# Substitutions in a minibinder for an archaeal RNA 2',3'-cyclic phosphodiesterase

The surface covered by this 65-residue minibinder is built from strands and their adjoining loops, with patches of aromatic side chains set among arginines, lysines and glutamates. It belongs to the RNA 2',3'-cyclic phosphodiesterase of Caldiarchaeum subterraneum.

Target sequence: MVRAFYAVDIRDEQTVKNLLAIQNELLRAAGEGLKPVEPENLHITLLFLGELDDSQVSEAEKALQSIEAKPFEIGMNGVGYFPGGGRVNVIWVGVKEGADNLADVHNQLRKRLPRIRVEEQRFIPHLTICRVKYLRNRGPLLEAINRNSNTFFGRQLVTRIVLKKSVLTSSGPVYSDLAVKNL

Starting binder sequence: MTKKEELYKLLRQLPPGFPESDDIDDAETEEELEFLLEVFKKAKGKSFFEAWEIYDKLYKKYFGV

The predicted pose of the binder on its target:
């Protein structure tokens, strides 16, 4: 069984630099308890597939290669968090520009997986930048998040959609590429 | 199968960035384990945002906040 998902990796040099800078601002505000996402793991998940057998992996690869899209720009905008109401478990950056293009790719993939159960979902593209283990400085962290609710972090031309493998380890998930679609 | 063992099995079916193995390891009380079990079972097959909405609703139910 292979734990798999489709994604766009975030690799634009300036965008990554800006995302690392916001991670450091959040870390300083919280003081401790944040786990920033490593730069090599920055991505936008398009569709989580769960655990797949070998034939389902082949189906997922075929669906990937069947995507009909031209390269498109995405813009990383605004810091948010879940679950909300002052409880912070995950901190993410949103997408404004290109969100409809990402949604289109998500919908194409979802509709082309007849042997993999994927429900129709509310798709809102996001880029996780930190997980929160515990929170001692709630006020300062929330202030830093709110201060950045409309901040622009950068733009990237999407030219690749990736089918990724996730291996769960005691230190967190490790990602690798199963297949790539060049747009 | 213990509750933690069941949680580790369910974790494989949940999206990235939702509670992970260290959140399971950190659970100490029976109430925390029951909370995570209900969250994981209900979040299966849900989007990231829907899964966190389920988490929030159940957290309020179990812990009164």
């Amino acid at each position: 069984m292979v734990r798999a998902f489709y994604a766009v990796d975030i690799r634009d040099e300036q965008t990554v630099k800006n995302l690392l800078a916001i991670q450091n601002e959040l870390l300083r505000a919280a003081g401790e308890g944040l786990k920033p996402v490593e730069p090599e793991n920055l991505h936008i998940t398009l569709l989580f597939l769960g655990e797949l057998d070998d034939s389902q992996v082949s189906e997922a690869e075929k669906a990937l290669q069947s995507i009909e899209a031209k390269p498109f720009e995405i813009g990383m905008n605004g810091v948010g968090y879940f679950p909300g109401g002052g409880r912070v478990n995950v901190i993410w950056v949103g997408v404004k520009e290109g969100a409809d293009n990402l949604a289109d790719v998500h919908n194409q993939l979802r509709k082309r997986l007849p042997r993999i159960r994927v429900e129709e979902q509310r798709f809102i593209p996001h880029l996780t930048i930190c997980r929160v283990k515990y929170l001692r400085n709630r006020g300062p962290l929330l202030e830093a998040i709110n201060r950045n609710s409309n901040t622009f972090f950068g733009r990237q031309l999407v030219t690749r959609i990736v089918l990724k493998k996730s291996v769960l380890t005691s230190s967190g998930p490790v990602y690798s590429d199963l297949a790539v679609k060049n747009l | 199968m213990t509750k933690k063992e069941e949680l580790y099995k369910l974790l494989r079916q949940l999206p990235p960035g939702f509670p992970e193995s260290d959140d399971i390891d950190d659970a100490e009380t029976e109430e925390e384990l029951e909370f995570l079990l209900e969250v994981f079972k209900k979040a299966k097959g849900k989007s990231f945002f829907e899964a966190w909405e389920i988490y929030d609703k159940l957290y309020k139910k179990y812990f009164g906040v």

At the start, binder helix 1 and the loop after it lie against target Arg3, Phe5, Phe48, Glu51 and Leu168. Acidic residues in and just before helix 2 face target Lys35, Arg131 and Lys133. Helix 4 covers target Phe82, Pro83, Val90 and His126, with salt bridges to Arg87 and Arg122.

All structures and outcomes here are computed, and none comes from an experiment. Each round modifies the running best and is compared with it.

## Round 1: W52N

W52N, in binder helix 4, is predicted to lower affinity. Binder Trp52 spreads its indole ring across target Phe82, Pro83, Asn89 and Val90, whereas asparagine reaches only Phe82. Nearby contacts shuffle: binder Phe49 picks up target Trp92, for example, and binder Glu53 loses its salt bridge to target Arg122. A small polar amide probably leaves too much of this largely nonpolar patch uncovered. The starting design remains the running best.

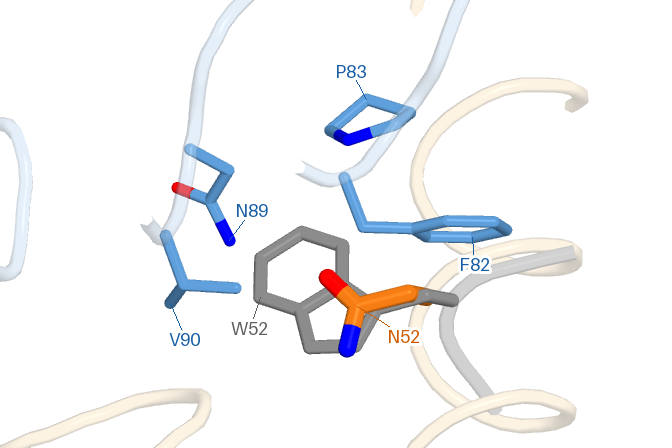
W52N beside target Phe82, Pro83, Asn89 and Val90, with the old side chain in gray, the new one in orange and target residues in blue. In every panel, a dashed line is a polar contact in that particular model; the discussion ignores those that don't recur across predictions.

## Round 2: R12D

Predicted binding is sharply reduced by R12D in helix 1. Binder Arg12 lies against target Glu51 and forms a salt bridge with it, while its backbone hydrogen-bonds to target Arg3. The aspartate variant cannot be placed reliably on the target, so its contacts are unknown. A likely cause is that a short, negative side chain now faces a glutamate. Arg12 stays.

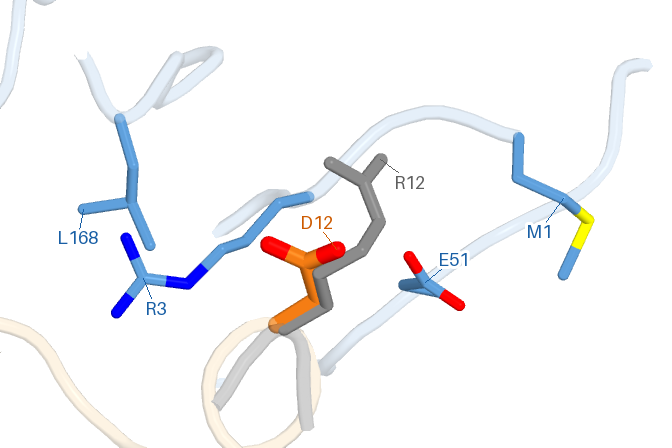
R12D with target Met1, Arg3, Glu51 and Leu168.

## Round 3: P19M

With P19M, in the loop before helix 2, the binder is predicted to bind more tightly. Binder Pro19 has no consistent partner, and methionine only grazes target Arg131, so direct contact explains little.

More changes around it. The backbone of binder Gly17 gains a hydrogen bond to target Arg131, while binder Asp22 gives up its salt bridge to that arginine. Binder Glu20 pairs with target Lys35, and binder Tyr55 settles against target Pro83. Removing proline's ring may let the loop adopt a better-fitting shape. The Met19 design becomes the running best.

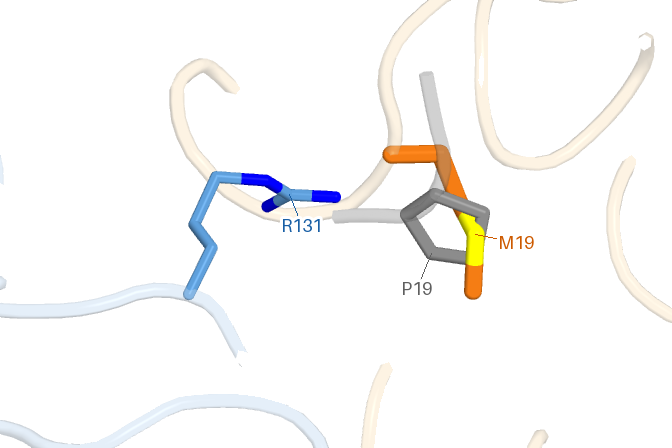
P19M next to target Arg131.

## Round 4: L14D

L14D, just after helix 1, is predicted to destabilize the complex severely. Binder Leu14 engages the target through a backbone hydrogen bond to Arg3, and with aspartate no dependable binding arrangement emerges. Aspartate has the same backbone atoms, so that bond alone does not explain the result. The nonpolar leucine may help hold the loop in shape, a job that a charged group would do poorly. Leu14 is retained.

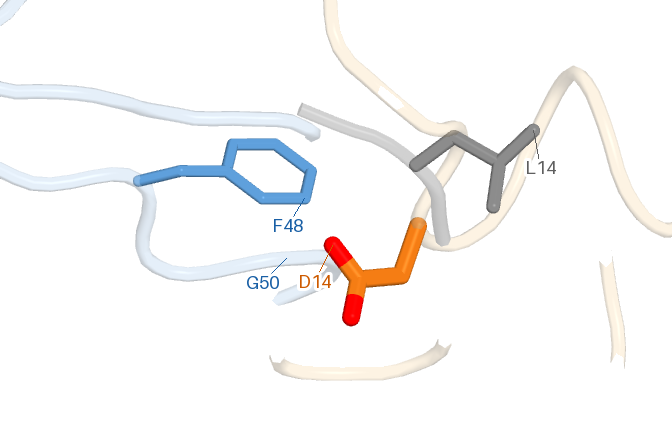
L14D, with the variant laid onto the earlier design's pose, near target Phe48 and Gly50.

## Round 5: D23V

Predicted affinity is lower after D23V in helix 2. Binder Asp23 forms a salt bridge with target Arg131, which the uncharged valine hardly reaches. Binder Asp22 resumes its pairing with Arg131, and the hydrogen bond from the Gly17 backbone disappears. The neighboring acid apparently cannot make up for a carboxylate at position 23. The substitution is dropped.

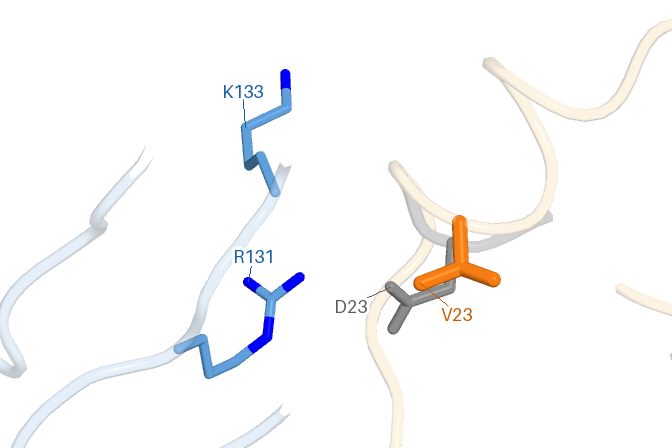
D23V facing target Arg131 and Lys133.

## Round 6: W52N

W52N, now in the Met19 background, is predicted to be highly damaging. Again the broad contact of binder Trp52 with target Phe82, Pro83, Asn89 and Val90 shrinks to Phe82 alone. This time binder Tyr55 also loses its contact with target Pro83. Seeing a penalty in both backgrounds strengthens the inference that this patch needs a large ring over it. Trp52 stays.

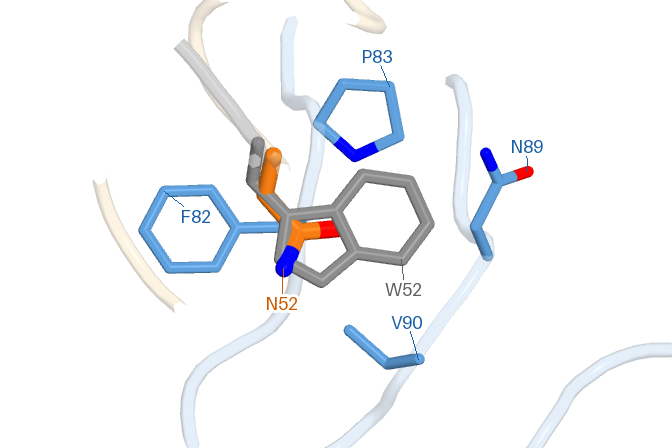
W52N in the Met19 design, with target Phe82, Pro83, Asn89 and Val90.

## Round 7: K46Y

K46Y, in the loop before helix 4, leaves predicted binding essentially unchanged. Binder Lys46 forms a salt bridge with target Glu119, and tyrosine finds no lasting contact in its place. This pair links two loops and may be too mobile or too exposed to water to contribute much.

Target Arg131 also trades binder Gly17 for Asp22, as in round 5. That trade comes with no clear cost here, which points to the Asp23 salt bridge as the important loss there. The running best keeps Lys46.

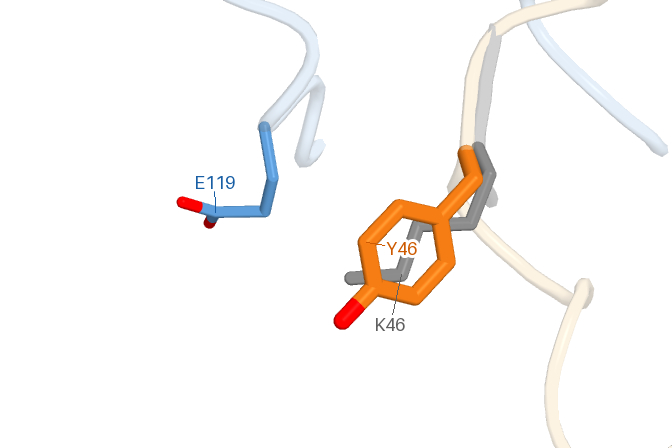
K46Y near target Glu119.

## Round 8: S21V

S21V, in helix 2, is predicted to be tolerated, with no clear gain. Binder Ser21 hydrogen-bonds to the backbone of target Thr169, while valine instead rests against target Leu168, Thr169 and Ser170. Far along the chain, the backbone of binder Val65 gains a hydrogen bond to target Arg87. The new contacts seem roughly to balance the lost bond, and Ser21 is kept.

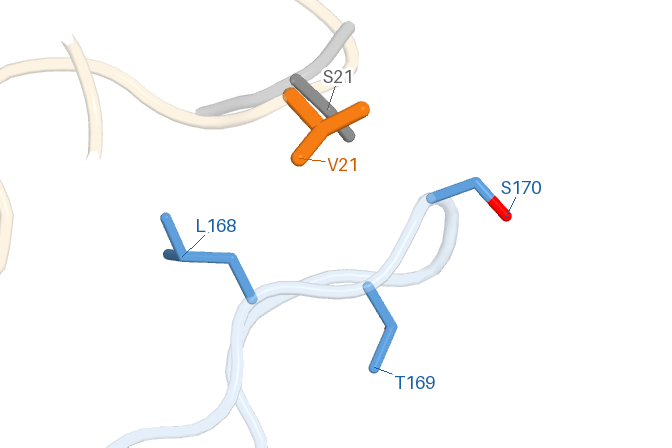
S21V alongside target Leu168, Thr169 and Ser170.

## Round 9: F18P

The binder is predicted to bind much more weakly with F18P, in the loop between helices 1 and 2. The backbone of binder Phe18 hydrogen-bonds to target Arg131, but proline makes only glancing contact with it. Proline restricts backbone angles and lacks an amide hydrogen, so it may bend the loop away from the bonding geometry. Losing the phenyl ring could also weaken the binder's own packing. Phe18 remains.

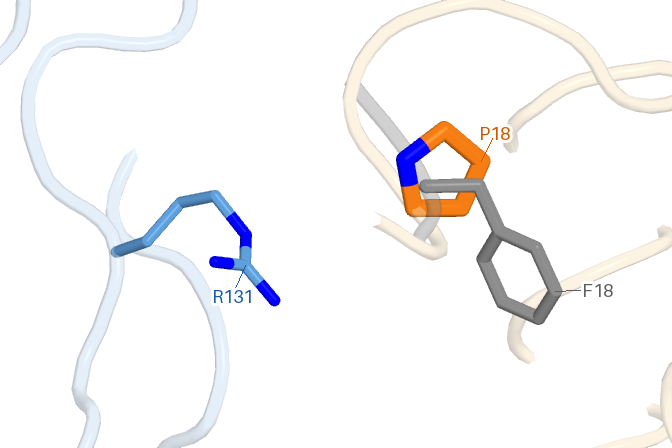
F18P beside target Arg131.

## Round 10: R12K and G17D

Together, R12K in helix 1 and G17D in the following loop are predicted to stabilize the complex. Binder Lys12 keeps the backbone hydrogen bond to target Arg3 and the packing against target Glu51, though not the salt bridge. Binder Gly17 had a backbone hydrogen bond to target Arg131, whereas Asp17 lies against target Thr128 and hydrogen-bonds to it. Elsewhere, binder Ser47 and Glu50 gain hydrogen bonds to the backbone of target Arg122.

A short carboxylate is a good partner for a threonine hydroxyl, but this round alone cannot divide the credit. Both substitutions enter the running best.

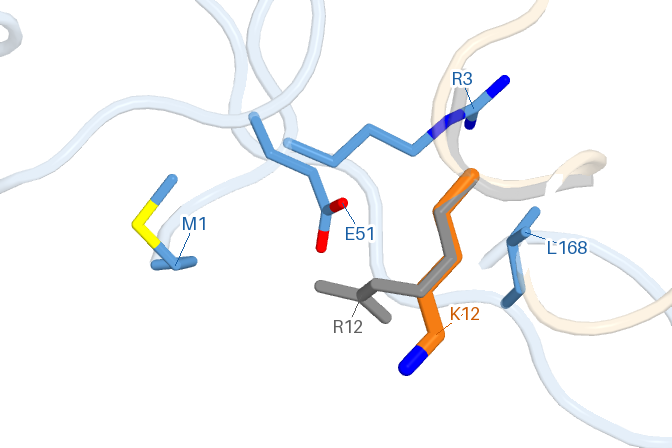
R12K, one of this round's substitutions, with target Met1, Arg3, Glu51 and Leu168.

## Round 11: Y59E

Y59E, in helix 4, is predicted to be advantageous. Binder Tyr59 lies against target Arg87, and glutamate turns that contact into a salt bridge, joining binder Asp56 at the same arginine. Binder Val65 also comes to rest on Arg87, while binder Glu20 leaves target Pro173. An opposite charge appears to suit this loop arginine better than an aromatic ring does. Glu59 is carried forward.

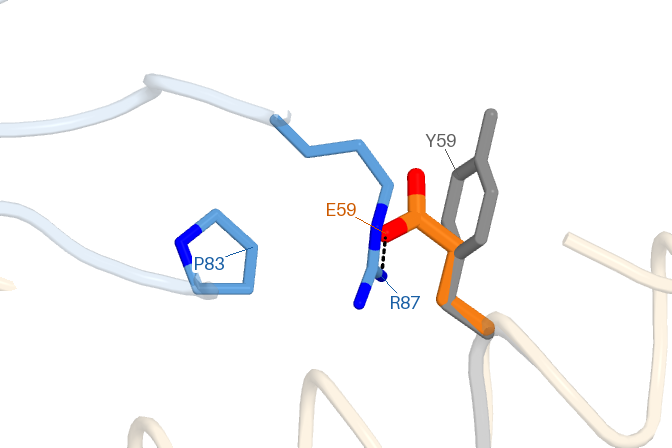
Y59E with target Pro83 and Arg87.

## Round 12: F48L

Predicted affinity is far lower with F48L in helix 4. Binder Phe48 nestles among target Phe82, Val90, Trp92 and His126, and leucine retains only His126. Binder Ser47 and Glu50 lose their hydrogen bonds to target Arg122, and binder Pro16 comes off target Thr45, although binder Asp22 gains a salt bridge to target Lys35. Leucine is nonpolar too, so the site seems to require the reach and flat face of a ring. The binder keeps Phe48.

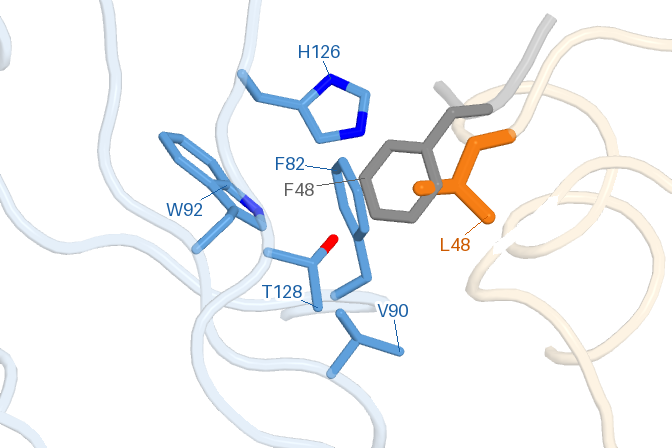
F48L among target Phe82, Val90, Trp92, His126 and Thr128.

## Round 13: D17G and S21V

Combining D17G in the loop with S21V in helix 2 greatly reduces predicted binding. The binder also adopts a different pose. Binder Gly17 has no stable contact to replace the hydrogen bond and packing between Asp17 and target Thr128. Binder Ser21 only brushes target Thr169 and Ser170, while Val21 ends up against target Arg3.

S21V was neutral in round 8, which casts suspicion on the loss of Asp17. Yet that earlier variant also contained Gly17, so the background or the combination probably matters too. Neither substitution is kept.

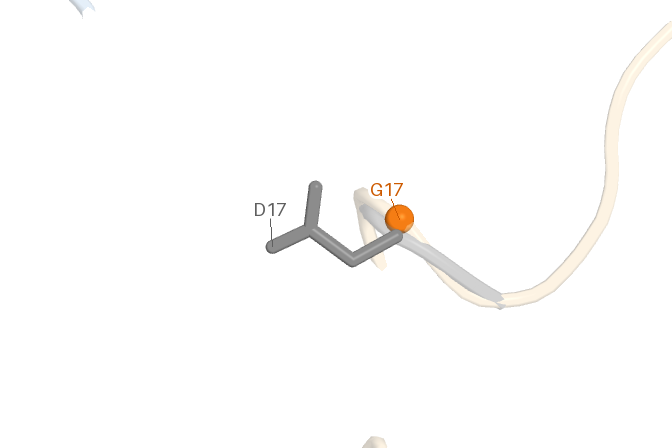
D17G, with the old binder laid onto the new pose and no target residue close enough to be drawn.

## Round 14: K12R

Restoring arginine in helix 1 with K12R makes no clear difference to predicted affinity. Binder Arg12 regains the salt bridge to target Glu51 and, like lysine, packs against it and keeps the backbone hydrogen bond to target Arg3. Either long, positive side chain seems adequate, in contrast to the aspartate of round 2. This equivalence suggests that G17D supplied most of the gain in round 10. Lys12 stays in the running best.

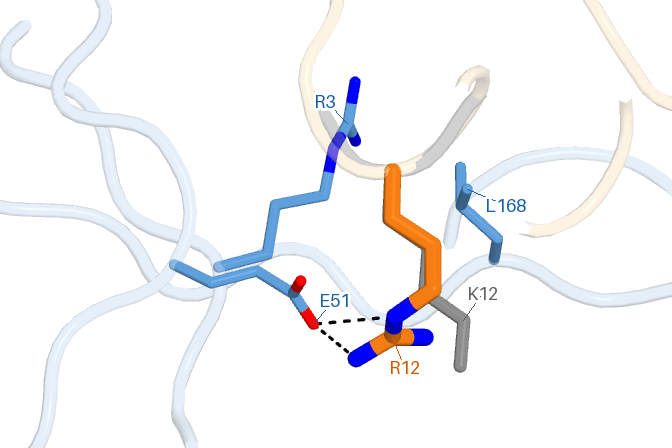
K12R with target Arg3, Glu51 and Leu168.

## Round 15: D56W

D56W, in helix 4, is predicted to weaken binding. Binder Asp56 touches target Pro83 and forms a salt bridge with target Arg87. Tryptophan covers more of that target loop, spanning Pro83, Gly84 and Gly85, but gives up the charge pair. Binder Lys60 no longer sits near the like-charged Arg87, and binder Ser21 hydrogen-bonds to target Thr169, yet these changes do not compensate. As at position 59, an acid appears more useful than a ring. Asp56 is retained.

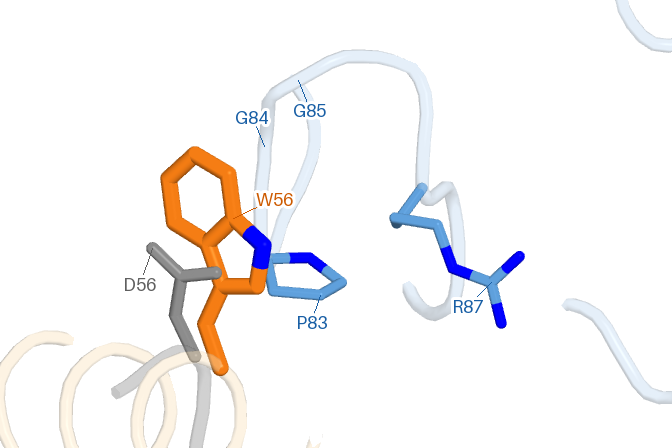
D56W against target Pro83, Gly84, Gly85 and Arg87.

## Round 16: E50F and E59L

The helix 4 pair E50F and E59L is predicted to destabilize the complex. Binder Glu50 lies against target Gln121 and Arg122 and hydrogen-bonds to the Arg122 backbone, while phenylalanine touches only Gln121. Binder Leu59 still contacts target Arg87 but cannot form the salt bridge that Glu59 makes. Binder Ser47 shifts its hydrogen bonding from target Arg122 to Gln121, and binder Glu53 loses its salt bridge to Arg122.

Each substitution removes an acid next to an arginine, so either or both could be responsible. Both glutamates stay.

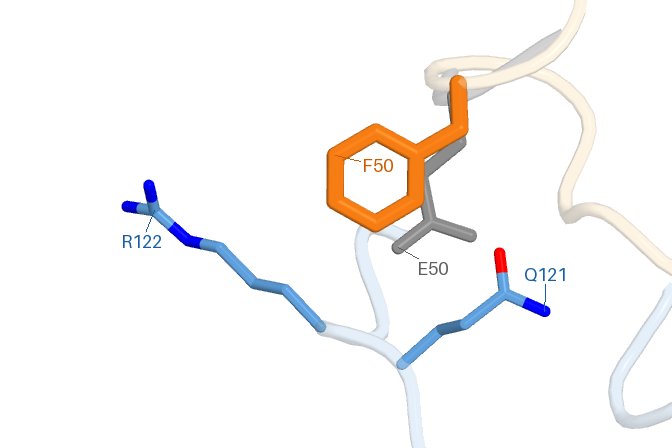
E50F, one of this round's substitutions, beside target Gln121 and Arg122.

## Round 17: F49W

With F49W in helix 4, predicted binding is about the same. Binder Phe49 contacts target Phe82, Trp92, Ile124 and His126, and tryptophan preserves all but His126. The site seems to accept a larger aromatic ring without rewarding it. The running best keeps Phe49.

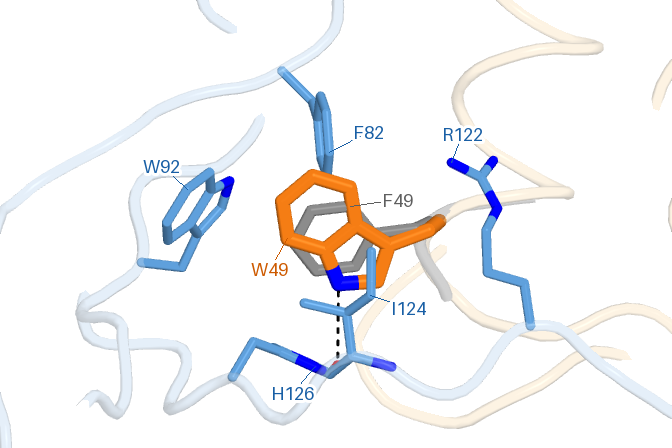
F49W with target Phe82, Trp92, Arg122, Ile124 and His126.

## The final design and what this target wants

The best design overall comes from round 11 and carries R12K, G17D, P19M and Y59E. It is predicted to bind much more tightly than the starting design, and its interface is modelled with confidence.

Final binder sequence: MTKKEELYKLLKQLPPDFMESDDIDDAETEEELEFLLEVFKKAKGKSFFEAWEIYDKLEKKYFGV

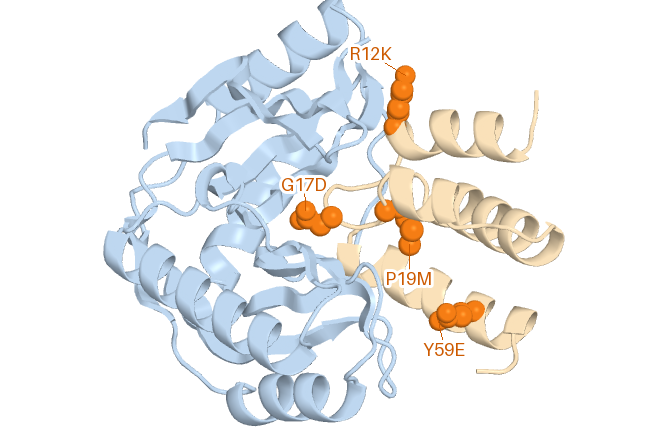
The whole final complex, with the target in pale blue, the binder in pale orange and the side chains that differ from the start as orange spheres.

The predictions favor an aromatic core on helix 4, covering the target patch around Phe82, Val90, Trp92 and His126. Binder Phe48 and Trp52 carry this contact, and position 49 accepts phenylalanine or tryptophan. Around the core they favor acids facing the target's arginines: binder Asp23 at Arg131, and Asp56 and Glu59 at Arg87. Binder Glu50, near target Arg122, fits the pattern but was never changed alone.

At the end of helix 1 and in the loop beyond, the predictions favor lysine or arginine at binder position 12, opposite target Glu51, and probably aspartate at 17, against target Thr128. Leu14, Phe18 and Met19 may serve mainly by shaping a loop whose backbone bonds to target Arg3 and Arg131. Binder positions 21 and 46 each tolerated a lone substitution.

The changes predicted to be most damaging are smaller side chains at binder positions 48 and 52, aspartate at 12 or 14, proline at 18, and D17G combined with S21V. Replacing the arginine-facing acids with nonpolar residues is also disfavored, even when the new side chain covers more of the target.